The target was the AraC-type arabinose-binding/dimerisation domain-containing protein from Amycolatopsis.

Target sequence: MRTTAHRHGPSETLPANIQEIAAAGDGAPGILWRLREEGRQLDANLVHLPAGERIGTHAEPDLDLLLVVVTGAGKLTTGDDTVDVGPGSLVWLAHGQARAIEAGPEGLSYLTVHRRRPGMRIGLR

Starting nanobody sequence: QLQLVESGGGLVQAGGSMRLSCAASRNIFLDTVGWHRQAPGKQRELVAKIFFSATNYADSVKGRFTISRDNTKNTVYLQMNSLKVEDTAVYYCAAESISESDTYWGQGTQVTVSS

Structure prediction before any mutation:
Amino acid sequence: MRTTAHRHGPSETLPANIQEIAAAGDGAPGILWRLREEGRQLDANLVHLPAGERIGTHAEPDLDLLLVVVTGAGKLTTGDDTVDVGPGSLVWLAHGQARAIEAGPEGLSYLTVHRRRPGMRIGLR
Amino acid sequence: QLQLVESGGGLVQAGGSMRLSCAASRNIFLDTVGWHRQAPGKQRELVAKIFFSATNYADSVKGRFTISRDNTKNTVYLQMNSLKVEDTAVYYCAAESISESDTYWGQGTQVTVSS
Repeated sequence: MRTTAHRHGPSETLPANIQEIAAAGDGAPGILWRLREEGRQLDANLVHLPAGERIGTHAEPDLDLLLVVVTGAGKLTTGDDTVDVGPGSLVWLAHGQARAIEAGPEGLSYLTVHRRRPGMRIGLR
Repeated sequence: QLQLVESGGGLVQAGGSMRLSCAASRNIFLDTVGWHRQAPGKQRELVAKIFFSATNYADSVKGRFTISRDNTKNTVYLQMNSLKVEDTAVYYCAAESISESDTYWGQGTQVTVSS
């Protein structure tokens, strides 16, 4: 098992501008940026949903989550409510709260922040 | 914790087809799953990735490779058609959850394309 030792690349250095990272994206789906600081107590991910893509109904049973829309627009469904979201929308998603997310025609990029789950680690220094 | 196990590699003639599988130890519904490859003496490169129904491919494999997944089996596939000698590499599965910042890697499976 290889250790995850590379956190010193220039493109991964904080501080970072997540609006610039999202704007520079080429439309590729998924994780555009992740918090990689060693010893972190939080996880953070910048996620891109291409135009019209959706994340169907799901929940995190043990994680409260903050979600901030960075670029684009879409719809967020929580329980029976569906709301439009766009840049600067801040959403609280309690653990166990069902949610679904759909990107609009320009796509949707958003940052999530939550506590880091305790996990098995190999060879931490 | 997430363990990934690749399978399906082997020897194939140029022009042939092969399907790789990446079996995950938990559901990967919220994960971005990608196939990477590393040929001898070269850097590991992304080949294809899938996030929900959205896919992305390296230019060198577009039109020949297809990534797909079966969430009921916690498995991601890479269908490789029209194989070329330059596709010879160790192929690795990697997963990144939108709920974590760590990347999980499989052990790799060798694909060898003979002319």

All structures and all statements about binding below came from computational prediction, and none was measured.

The first design carried A54->L in the binder's CDR2, where alanine lay against target residues P29, P50 and E53. The modelled interaction became much weaker. No reliable pose was obtained, but the alanine's close surroundings suggested that there was too little room for leucine.

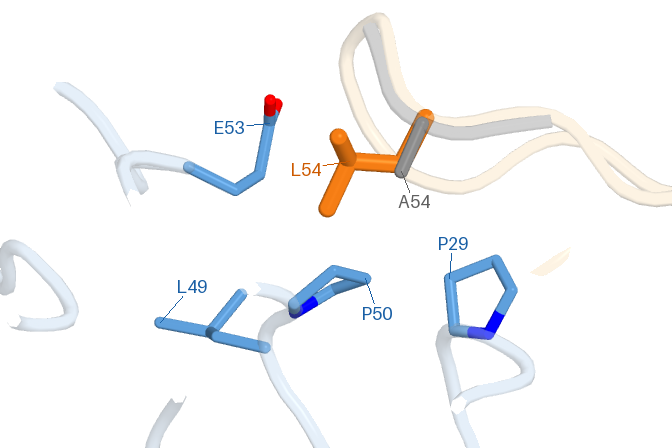
A54->L overlaid on the earlier pose, with the old side chain in gray, the new one in orange and target residues P29, L49, P50 and E53 in blue. In every panel, a dashed line is a polar contact in that particular model; the text goes by what most predictions agree on, which may be fewer bonds.

The next design combined L30->Y/T103->Y. In CDR1, L30 rested on the target's H58, while T103 in CDR3 only grazed the target's R34 and R36. Relative to the start, the modelled interaction weakened. The binder could not be placed with confidence, and the loss could not be assigned to either tyrosine.

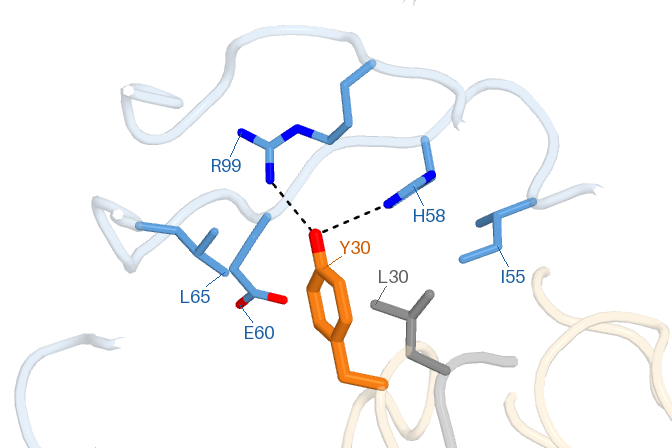
L30->Y with target residues I55, H58, E60, L65 and R99.

T32->W altered a CDR1 threonine in marginal contact with G30 and I31 of the target. This gave a far weaker modelled interaction, and the start remained the running best. There was no dependable pose to inspect, although an indole ring was plausibly too bulky to sit beside this target loop.

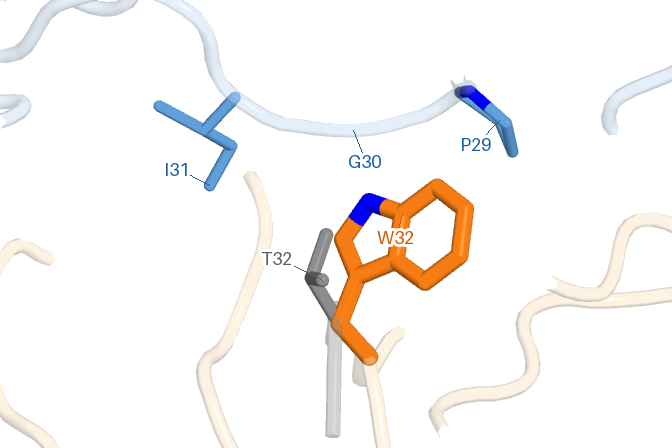
T32->W beside target residues P29, G30 and I31.

In CDR3, I98->V shortened a residue that packed against target I31 and V47 and hydrogen bonded through its backbone to target N45. The modelled interaction grew much stronger, making this design the running best. Valine packed against the target's N45 and T112, kept the backbone bond and added one to target H114. Binder T32 and K49 drew closer to the target loop from A28 to I31, although binder S53 and S99 gave up some hydrogen bonds. Removing a methyl group probably let the binder settle more closely against the target's strands.

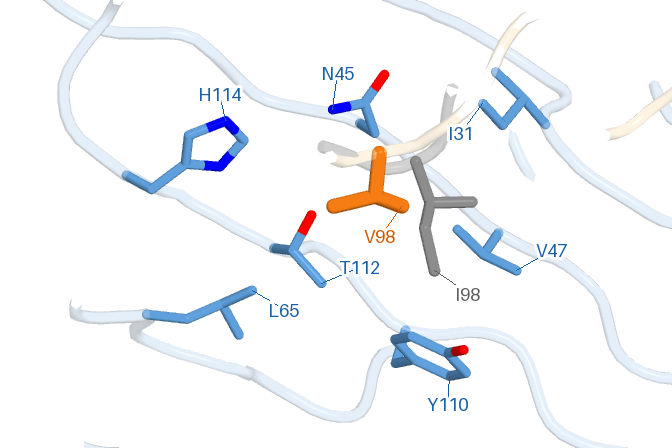
I98->V among target residues I31, N45, V47, T112 and H114.

With V98 carried forward, S99->W replaced a CDR3 serine whose backbone bonded to the target's R117. The strength of the modelled interaction hardly changed. Tryptophan retained that bond and lay against target E60, L63, L65 and H114, but binder T32 lost its hold on target G30 and I31, and binder K49 left target A28. The extra packing may have been offset by these losses, and the mutation was not kept.

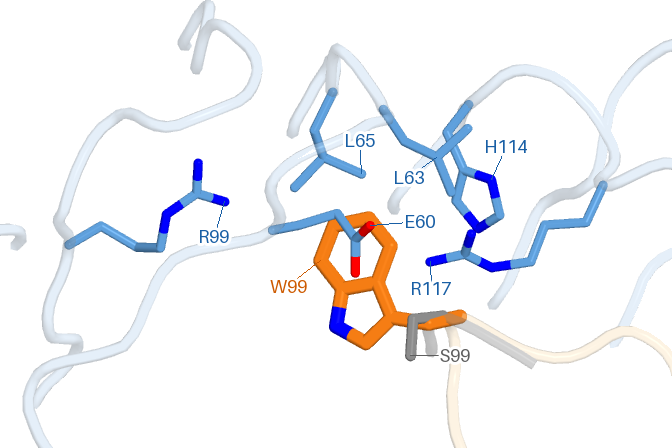
S99->W with target residues E60, L63, L65, H114 and R117.

E96->D changed a CDR3 glutamate that lay along target I31 and R34 and formed a salt bridge with the latter. A weaker modelled interaction followed. Aspartate preserved the salt bridge but not the packing, and binder D102 lost its backbone bond to target R34. Since the charge was unchanged, the longer side chain of glutamate appeared to matter.

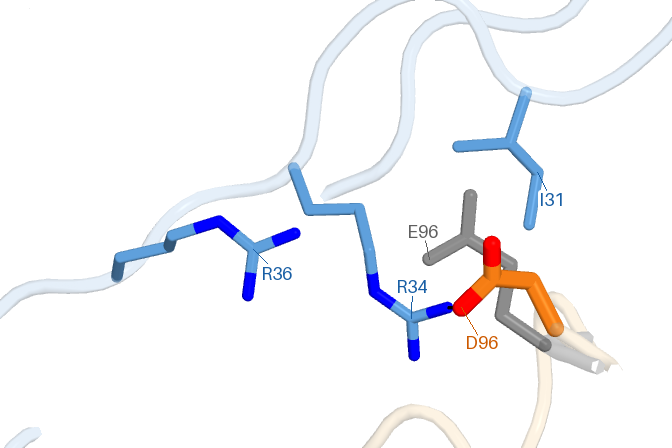
E96->D near target residues I31, R34 and R36.

Further along CDR3, S101->Y replaced a serine that hydrogen bonded to the target's D43. The modelled interaction weakened sharply, and no trustworthy pose emerged. Tyrosine also has a hydroxyl, but holds it at the far end of a rigid ring, presumably in the wrong place to reach the aspartate.

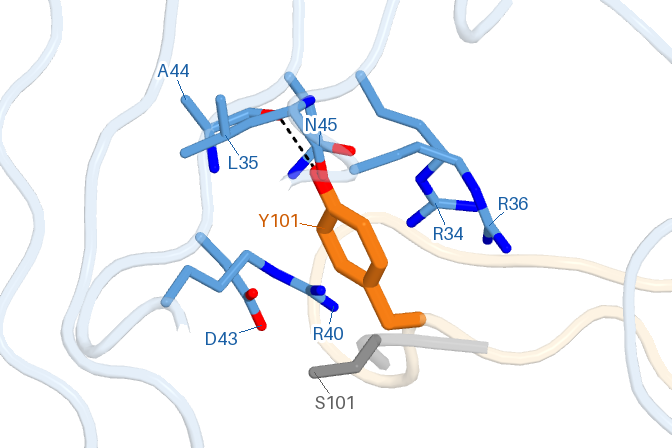
S101->Y with target residues R34, R40, D43 and N45.

The design S53->D/T103->H altered a CDR2 serine hydrogen bonded to target E53, together with the threonine at the fringe of target R34 and R36. Its modelled interaction was much weaker than that of the running best. The aspartate brought a negative charge close to target E53, the histidine only brushed target R36, and binder T32 lost its contacts. Repulsion between the carboxylates was a likely contributor, though the mutations were not tested separately.

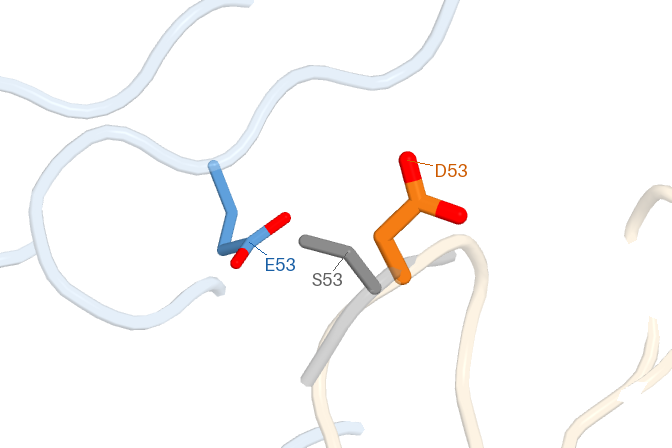
S53->D beside target residue E53.

In T32->Y/S99->Y, the original threonine packed against target G30 and bonded to the backbone of target I31, while the serine's backbone bonded to target R117. The pair weakened the modelled interaction greatly. Binder Y32 spread over the target's P29, G30, I31 and V47 and bonded to its H48 backbone. Binder Y99 lay against target H58, E60, L65 and H114, with hydrogen bonds that included target R99. However, the pose shifted, and binder V98 lost its packing on target N45 and its bond to target H114. The rings may together have pushed the binder out of a better fit.

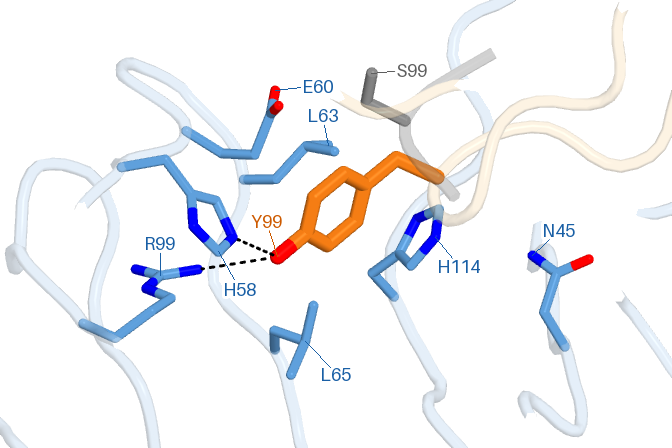
S99->Y among target residues H58, E60, L65, R99 and H114.

N56->Y exchanged a CDR2 asparagine that touched A28 and P29 of the target. Here the modelled interaction strengthened, and Y56 joined V98 in the running best. Tyrosine contacted the same residues, and binder S101 gained a backbone bond to target R34. An aromatic face probably suited the nonpolar alanine and proline better than a small amide did.

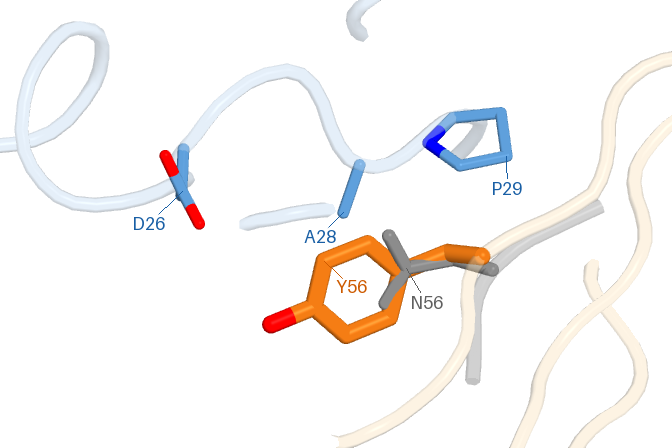
N56->Y with target residues D26, A28 and P29.

Adjacent CDR3 residues were changed in E96->Q/S97->T. The glutamate packed against target I31 and R34 and by now formed salt bridges with target R34 and R36, while the serine's backbone bonded to R34. The modelled interaction stayed about as strong, and neither mutation was retained. Glutamine kept the packing without the salt bridges, and threonine kept the backbone bond. Taken with the aspartate variant, this suggested that reach mattered more than charge at binder position 96.

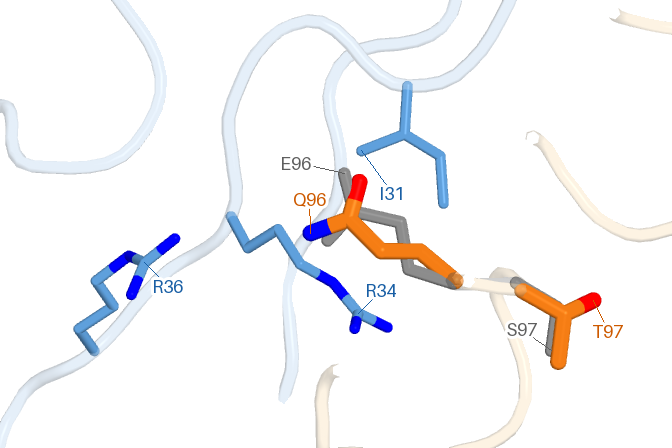
E96->Q/S97->T near target residues I31, R34 and R36.

T103->Y was then made alone, at the threonine that skimmed target R34 and R36. The result was a far weaker modelled interaction. Tyrosine scarcely reached target R36, while binder T32 lost its contacts and binder K49 lost its bond to the target's I31 backbone. The local contacts did not explain so large an effect, which may have arisen indirectly through the shape of CDR3.

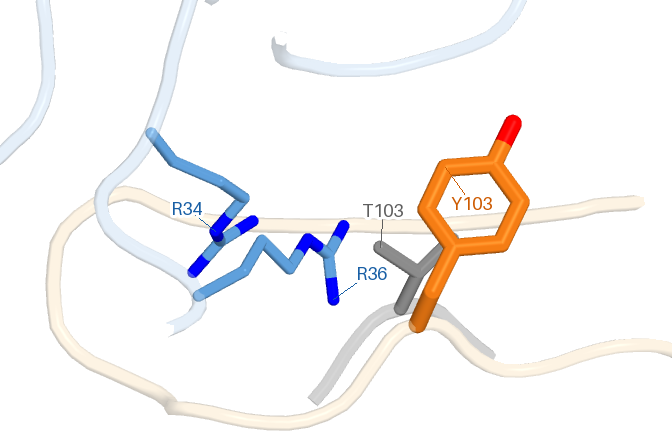
T103->Y beside target residues R34 and R36.

S101->Y was next applied to the Y56 background, where the serine bonded to target D43 through its side chain and to target R34 through its backbone. The modelled interaction again became much weaker. Tyrosine leaned on target R40 and made neither bond, and binder T32 and K49 lost their bonds to target I31. This site seemed to need a small polar residue.

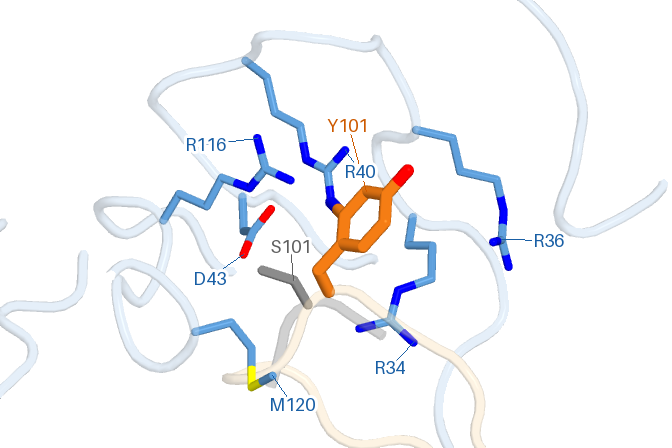
S101->Y with target residues R34, R36, R40, D43 and R116.

The CDR2 design F52->L/A54->S replaced a phenylalanine resting on target I55 and the alanine beside target P29, P50 and E53. It produced a stronger modelled interaction and became the running best. Leucine touched target E53 as well as I55, while serine stayed against the prolines and bonded to E53 through both backbone and side chain. Some contacts lapsed, including that of binder F51 with target V47 and the bond from binder V98 to target N45. Adding a hydroxyl with little extra bulk plausibly helped, but neither mutation could be credited alone.

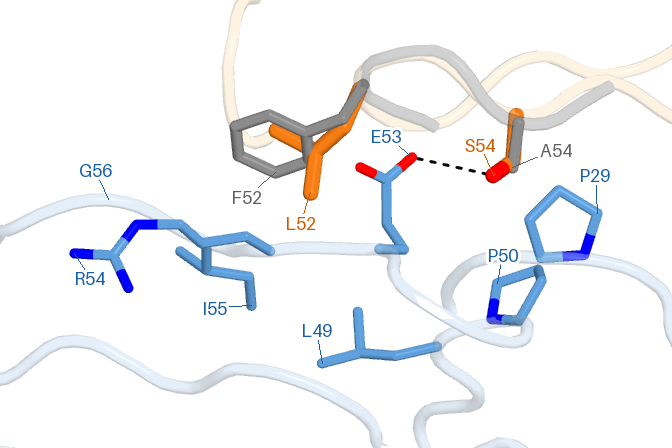
F52->L/A54->S among target residues P29, P50, E53 and I55.

E100->S removed the charge from a CDR3 residue whose backbone bonded to the target's R34. This left the modelled interaction essentially unchanged, and the running best stood. Serine made the same bond, while the backbone of binder S101 switched from target R34 to R40. The glutamate side chain apparently contributed little.

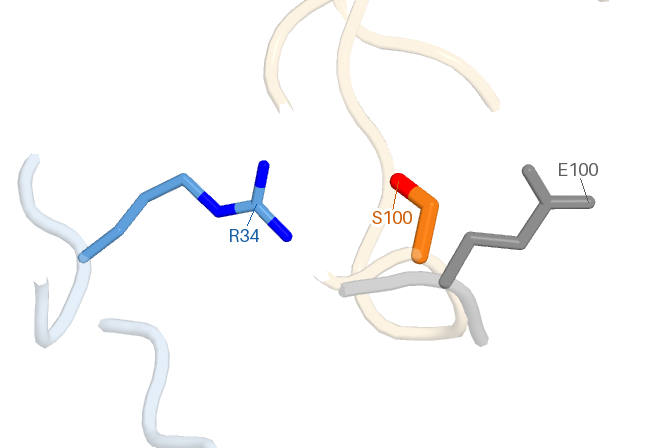
E100->S beside target residue R34.

V98->G replaced the valine that packed against target N45 and bonded through its backbone to target H114. The modelled interaction got weaker. Glycine made backbone bonds to both residues but offered no packing, and may also have loosened CDR3. With isoleucine and glycine each ranking below valine, the site appeared to favor a nonpolar side chain of intermediate size.

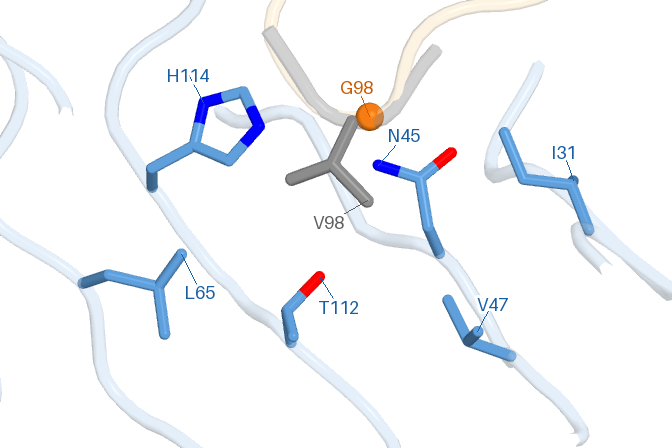
V98->G with target residues I31, N45, V47, T112 and H114.

T32->V/K49->Y changed residues facing the same target loop. The threonine touched target G30 and bonded to the I31 backbone, and the CDR2 lysine lay along target A28 and P29, bonding to the backbone at P29 and I31. The modelled interaction was far weaker, with no credible pose. Loss of these hydrogen bonds was a reasonable explanation, although the share of each mutation remained unknown.

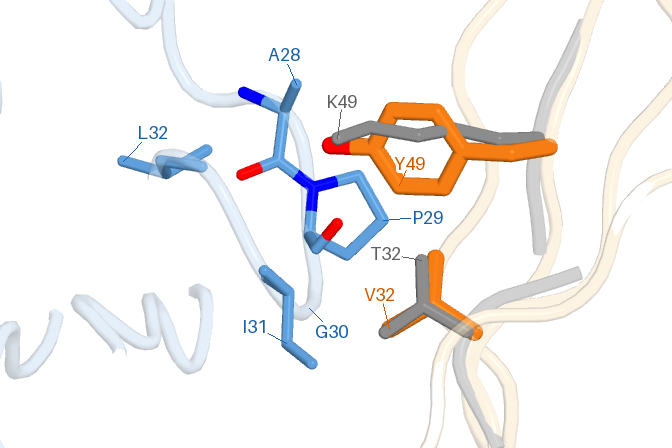
T32->V/K49->Y overlaid on the earlier pose, with target residues A28, P29, G30, I31 and L32.

S97->K placed a lysine at the CDR3 position whose backbone bonded to target R34. The modelled interaction was neither appreciably stronger nor weaker, so serine was kept. The backbone bond persisted and the lysine side chain found no partner, suggesting that this position acted mainly through its main chain.

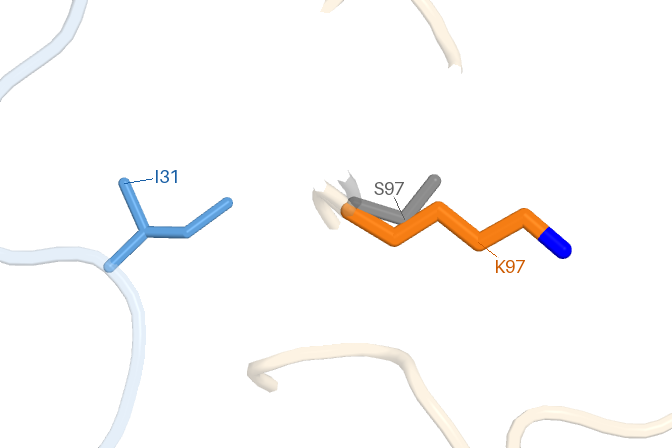
S97->K near target residue I31.

The best design overall carried F52->L/A54->S/N56->Y/I98->V. Its interface was predicted with confidence, and its modelled interaction was much stronger than that of the start.

Final nanobody sequence: QLQLVESGGGLVQAGGSMRLSCAASRNIFLDTVGWHRQAPGKQRELVAKIFLSSTYYADSVKGRFTISRDNTKNTVYLQMNSLKVEDTAVYYCAAESVSESDTYWGQGTQVTVSS

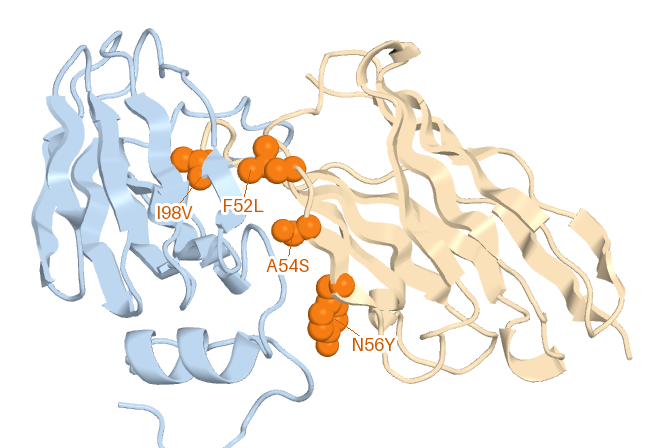
The whole final complex, with the target in pale blue, the binder in pale orange and the side chains that differ from the start as orange spheres.

Taken together, the predictions favored a closely fitting CDR3 that hydrogen bonded largely through its backbone, especially to target R34. Within this loop they preferred valine at 98 against target N45, a small hydroxyl side chain at 101 for target D43, and a side chain of glutamate's length at 96 to lie along target I31 and R34. Binder positions 97, 99 and 100 each tolerated substitution without gain. Outside CDR3, the predictions favored keeping binder T32 and K49 as hydrogen-bond partners for the target's P29 to I31 backbone, with an aromatic residue at binder position 56 beside target A28. Around target E53 and I55, the preferred binder combined nonpolar F51 and L52 with serines at 53 and 54, although F51 was never varied.

The predictions disfavored bulky residues at binder positions 32, 54, 101 and 103, a shortened side chain at 96, glycine at 98 and, less certainly, a negative charge next to target E53. Added contacts alone did not ensure stronger predicted binding, particularly where they came at the expense of the binder's hold on the target loop from A28 to I31.